The target is an HTH domain protein from Bacillota.

Target sequence: MERKVLIKCRGKQSRPELAKKLGITPQMLGALERGDRTPSLALAKTIADYFGVTVDEIFFNQKRNDTCLKITESTKEVI

Starting nanobody, numbered sequentially along the chain: QVQLQESGGGLVEAGGSLRLSCLGSGLTSSIRMMGWFRQAPGKEREFVASINTTLGNTNYADSVKGRFTISRDNAKNTVYLQMSSLKPEDTAVYYCAGRLSLLEYVWGQGTQVTVSS

This is the structural model for those sequences.
């Protein structure tokens, strides 16, 4: 099951760029995005904390086709 | 419930300095990132600076790098924006924002900063 929220949080960054910031390999990040691997709890929390979101939103609850709104860049408010 | 209150805005001469404060109240442990946005008359609200409340890392818009510093005190309920080398183009209403989750944000009411030449 593709993890669309994680992919949208990565946005325009390449897998190697984000993987370096997260402390994982690009191959691991790709596997997480494709749903081929389930992250450890520690890794899931590391990634969720990095984006300022919950673990559930980024890894498990894929109900919505939402974008990852970043407070560090131009932010689009959702009302 | 979480609420944010800005303070510290005002009139300052170009080249001057000003420190904005953002006080969080209520369930502030739910805030995952805090930051500052600004909106000048006739322009869209733009990102200024942010701080990750868990990791402590910061980020800045290119237009303010080297002049503005975001910080969070030990109480963790207050975030500051130290503004230095102010320019007339920094004139705007400055808003504090907190990210609670992917799509959930809390905003302050805004504080006016006016930089005269």

All structures and binding effects described here are computed rather than measured.

In round 1, L102V+Y105V is engineered into the starting design and is predicted to loosen binding. In the binder's CDR3, L102 originally rests against target V5 and V53 and makes a backbone hydrogen bond to target E57, while Y105 grazes target I71. The variant has no reliable docked position. The shorter valines may not reach these surfaces, but their effects cannot be separated.

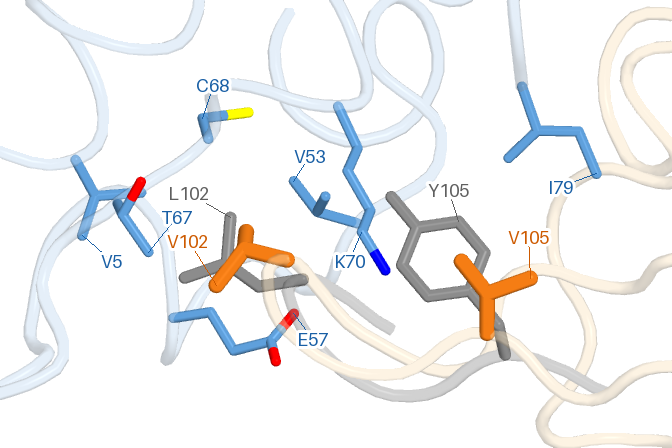
L102V+Y105V near target V5, V53 and E57, with old side chains in gray, new ones in orange and target residues in blue. Here and below, any dashes link polar atoms that lie close in one sampled model; a bond that most other predictions lack is treated as absent in the text.

Round 2 evaluates A97W+R99W+L103W, all in CDR3, and the computed call is unfavorable. Beforehand, binder A97 has no lasting contact, R99 hydrogen-bonds to the backbone of target F51, and L103 lies against target L69. No dependable complex forms with the tryptophans, which may crowd the loop and lack arginine's flexible reach.

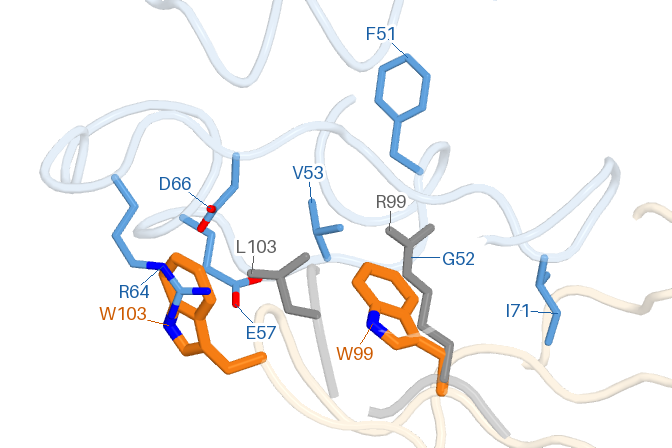
L103W+R99W overlaid on the earlier pose, near target F51, G52 and V53.

If R32T is applied in round 3, binding is expected to go down. In CDR1, binder R32 lies across target G52 and V53, whereas threonine leaves the binding mode uncertain. Arginine's long side chain probably covers a surface that a short, branched one cannot.

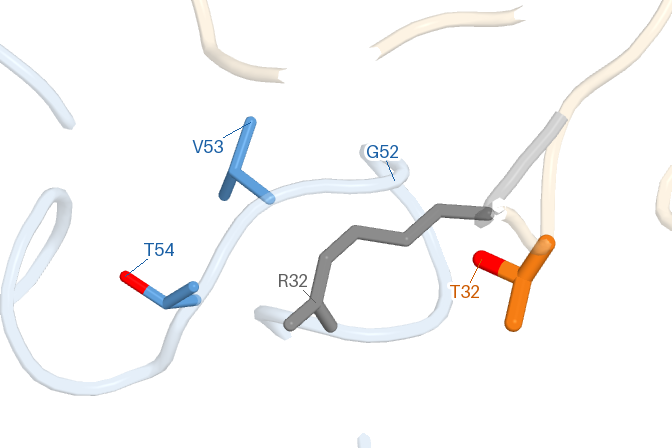
R32T overlaid on the earlier pose, near target G52, V53 and T54.

If R99S+S101D is introduced in round 4, the target is predicted to find the binder a looser partner. The replaced CDR3 residues hydrogen-bond to the target, R99 to the F51 backbone and S101 to E57, and the variant finds no settled placement. Serine may be too short at 99, and aspartate at 101 could repel the target's glutamate.

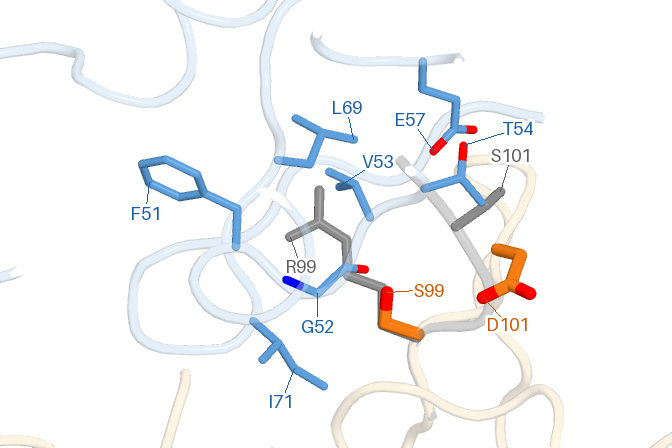
R99S+S101D overlaid on the earlier pose, near target F51 and E57.

In round 5, the Y105N replacement is predicted to weaken binding. Binder Y105 only brushes target I71, yet the asparagine variant cannot be placed with confidence. So light a contact does not explain the loss, although the aromatic ring may help support CDR3.

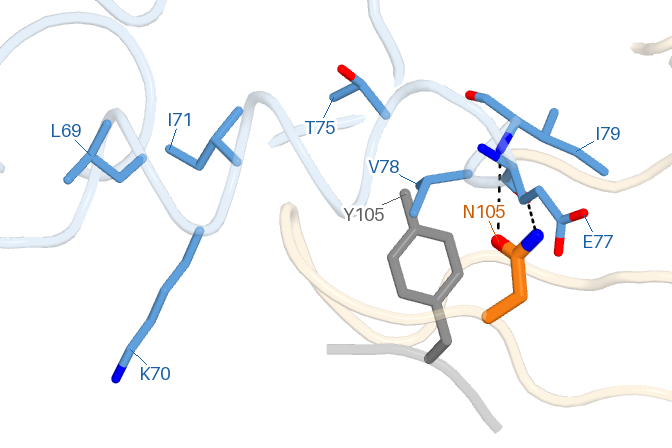
Y105N near target L69, K70 and I71.

Round 6 tests N52S+L55G+L103Y, and the prediction is unfavorable. In the running best, CDR2 meets target D49, with N52 hydrogen-bonding to its backbone and L55 leaning on it, while binder L103 contacts target L69. The variant does not dock convincingly. Glycine removes a packing side chain and may loosen the loop, but no single replacement can be blamed.

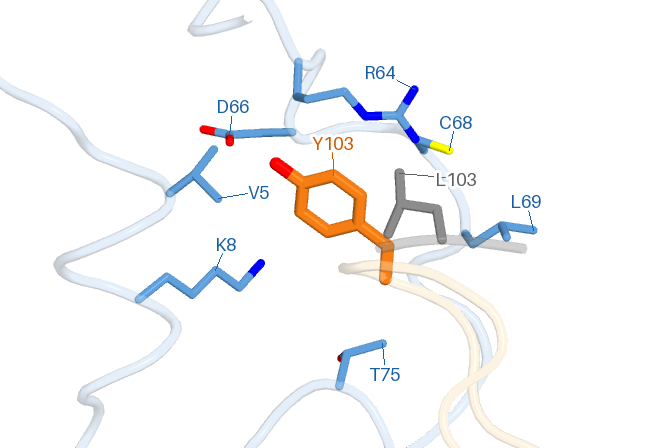
L103Y near target C68 and L69.

With R32S+S101N in round 7, modelled binding goes down. Binder R32 covers target G52 and V53, and S101 hydrogen-bonds to target E57, but the variant's orientation is unresolved. Shortening position 32 may cost the same packing as in round 3, although asparagine at 101 could also contribute.

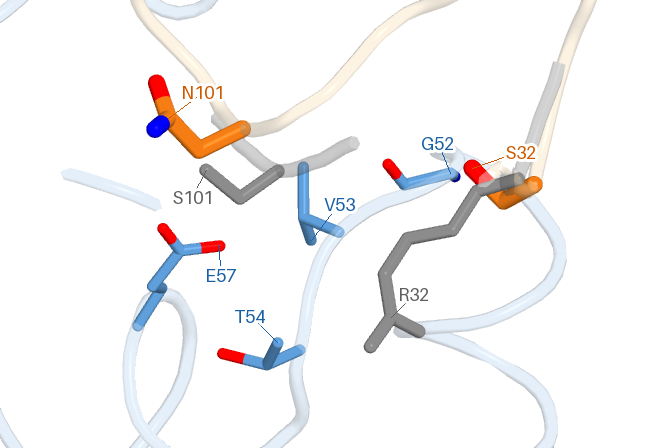
R32S+S101N overlaid on the earlier pose, near target G52, V53 and E57.

If L55N is engineered into the binder in round 8, the target is expected to hold it more loosely. The CDR2 leucine rests on target D49, and asparagine, similar in size but polar, yields no trustworthy complex. This suggests that nonpolar packing matters here, even beside an acidic residue.

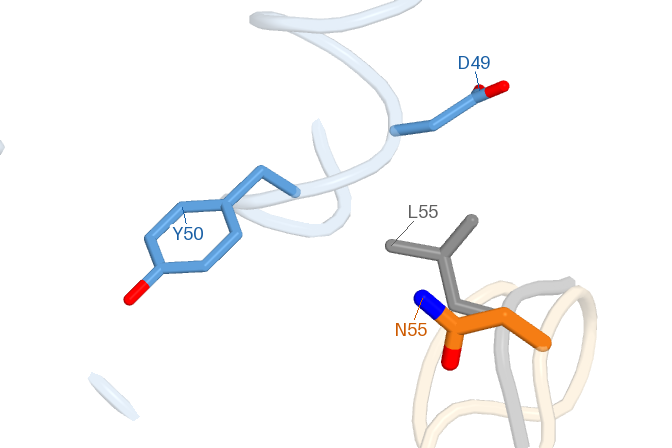
L55N overlaid on the earlier pose, near target D49 and Y50.

In round 9, R99D is predicted to loosen binding. Binder R99 donates a hydrogen bond to the backbone of target F51, and without it no clear binding mode emerges. Aspartate is short and cannot donate to a carbonyl, which supports a need for a long donor at this position.

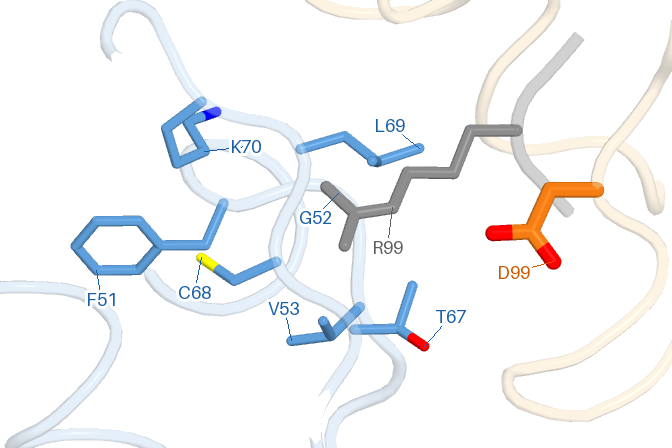
R99D near target F51, G52 and V53.

Round 10 evaluates L103Y+Y105F, and the computed call is neutral. Binder Y103 keeps the leucine's contact with target L69, and F105 grazes target T72 where tyrosine grazed I71. The pair appears tolerated, perhaps because both side chains remain large and partly or wholly nonpolar, but it is not carried forward.

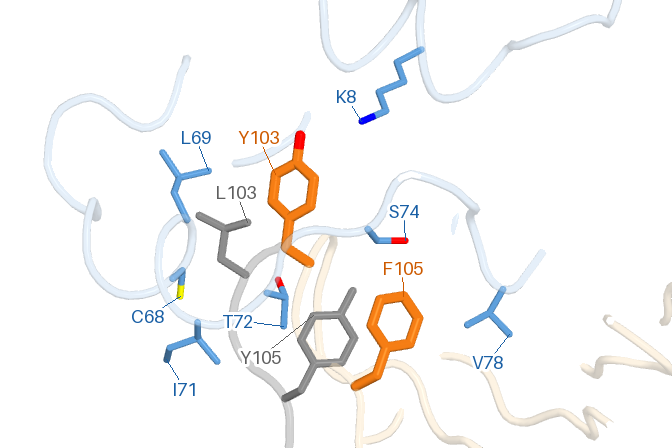
L103Y+Y105F near target L69, I71 and T72.

If N52S+T54R is applied to CDR2 in round 11, predicted binding goes up sharply. Binder T54 only skims target D49, whereas R54 lies against it and forms a salt bridge, although near the like charge of target K45. Binder S52 gives up asparagine's hydrogen bond to the D49 backbone and lightly touches target D49 and Y50. Binder N57 now contacts Y50 and hydrogen-bonds to its backbone. Either the charge pair or the room left by serine could explain the gain. This variant becomes the running best.

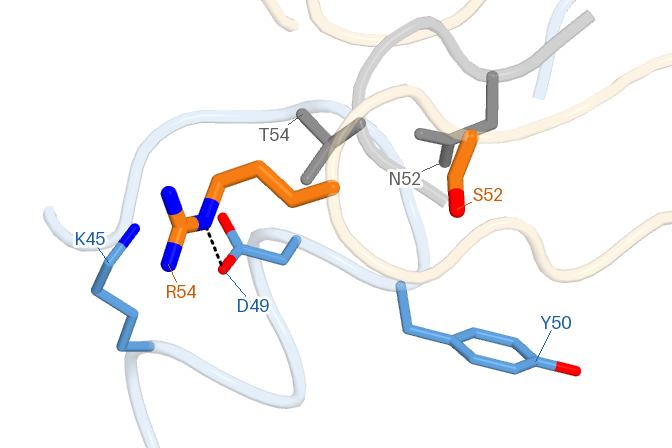
N52S+T54R near target K45, D49 and Y50.

With L55E+R99H+Y105D in round 12, the target is predicted to find the binder a much looser partner. In the running best, L55 contacts target D49 and Y50, R99 bonds to the target F51 backbone and touches I79, and Y105 brushes target V78. The variant loses any well-defined placement. Glutamate may repel D49, and the other replacements alter positions that were already sensitive on their own.

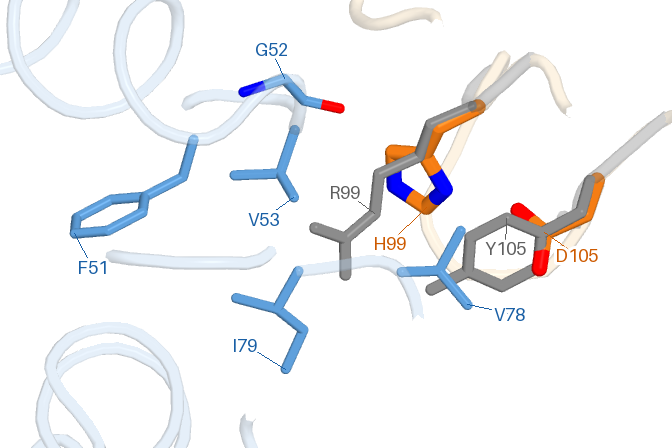
R99H+Y105D overlaid on the earlier pose, near target F51, V78 and I79.

In round 13, S52G is predicted to tighten binding. The CDR2 serine only grazes target D49 and Y50, and glycine makes no persistent contact. The binder shifts, bringing its L103 against target T67 and ending the close approach of its R54 to target K45. The benefit is probably indirect, perhaps through relief of that repulsion. S52G joins the running best.

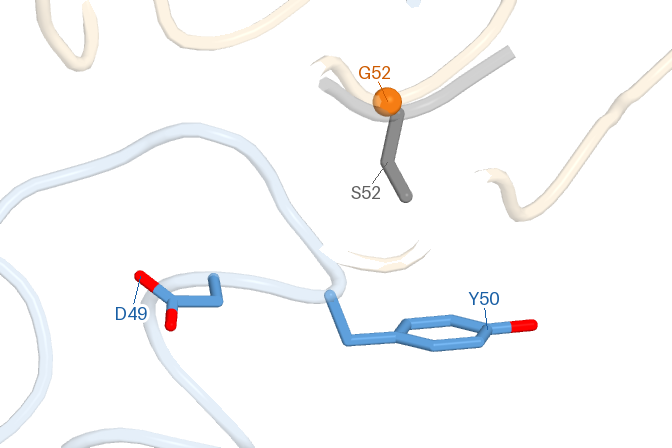
S52G near target D49 and Y50.

Round 14 tests T53A+N57F in CDR2, and the prediction is unfavorable. Neither residue at binder position 53 holds a contact. Binder F57 lies against target T46 and Y50 but lacks asparagine's hydrogen bond to the Y50 backbone. The binder moves, so that its M33 and R99 meet target G52 and its L55 meets T46, while its M33, F37 and S50 leave target I79. The new packing apparently does not repay these losses.

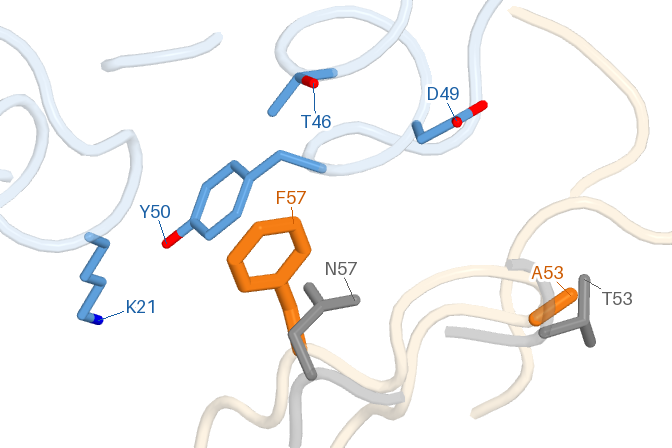
T53A+N57F near target T46, D49 and Y50.

If G52S+T53A+N57F is applied in round 15, binding is expected to go up. Binder F57 again sits against target T46 and Y50, and A53 brushes target D49. Unlike glycine, the restored S52 contacts D49 and hydrogen-bonds to it. The binder again shifts off target I79, while its R32 gains target T54 and its M33 gains target G52 and I71. Only the serine distinguishes this variant from round 14, so its bond to D49 plausibly secures the repositioned loop. All three replacements enter the running best.

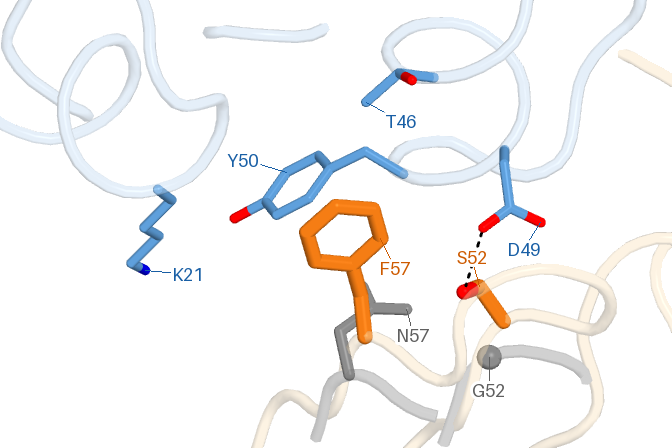
G52S+N57F near target T46, D49 and Y50.

If S52N+F57N is introduced in round 16, the modelled binder becomes a far looser partner. Binder N52 bonds to the backbone of target D49 and Y50 in place of serine's bond to D49, and N57 only grazes Y50 where phenylalanine covered T46 and Y50. As the binder shifts, its M33 leaves target G52 and I71, and its R54 trades a bond to the target K45 backbone for a salt bridge with D49. The new polar contacts seem not to offset the lost packing.

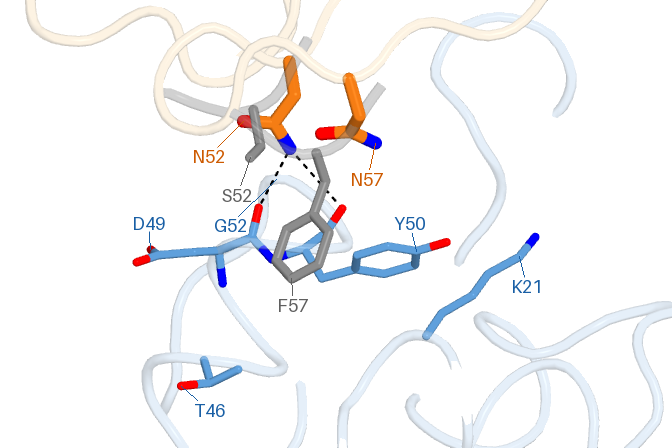
S52N+F57N near target T46, D49 and Y50.

In round 17, M33L+S52N is predicted to loosen binding greatly. In CDR1, M33 spans target F51, G52 and I71, whereas the branched leucine reaches only I71. Binder N52 turns from target D49 to Y50, bonding to its backbone. Binder R32 and R54 gain salt bridges with D49, but R54 loses its hold on target K45 and its backbone bond to D49. Both this round and round 16 include S52N, suggesting that asparagine fits this arrangement poorly, though neither isolates it.

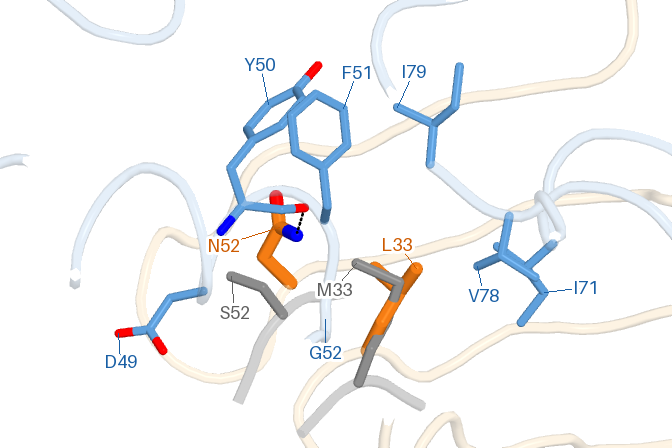
M33L+S52N near target D49, Y50, F51 and I71.

The best design overall comes from round 15 and differs from the start by N52S+T53A+T54R+N57F. It has a confidently modelled interface and is predicted to bind far better than the starting nanobody.

Final sequence: QVQLQESGGGLVEAGGSLRLSCLGSGLTSSIRMMGWFRQAPGKEREFVASISARLGFTNYADSVKGRFTISRDNAKNTVYLQMSSLKPEDTAVYYCAGRLSLLEYVWGQGTQVTVSS

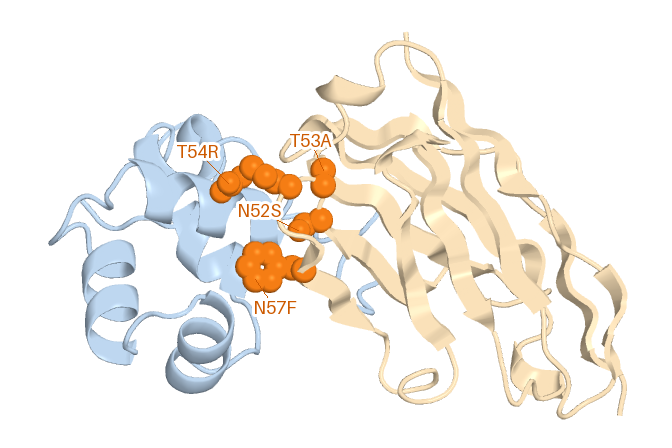
The final complex, with the target pale blue, the binder pale orange and side chains that differ from the start as orange spheres.

The predictions favor a CDR2 fitted closely to the target's helical K45, T46, D49 and Y50. This means arginine at binder position 54, nonpolar leucine at 55, and phenylalanine at 57 supported by serine at 52. Position 52 depends on its neighbors, since glycine is preferred with T53 and N57 but serine with A53 and F57. The roles of A53 and R54 are not isolated.

Around target F51, G52 and V53, the predictions favor long side chains, namely binder R32, M33 and the backbone-bonding R99. Binder L102 covers target V5, V53, E57 and C68, while large nonpolar or aromatic residues at 103 and 105, with framework F37 and F47, meet the target loop from L69 to T72.

The changes to avoid are shortening binder 32 or 99, placing small polar residues at 55 or 105, and probably returning asparagine to 52 or adding acidic residues near target D49 and E57. Extra salt bridges to D49 do not improve predicted binding when the surrounding packing is lost.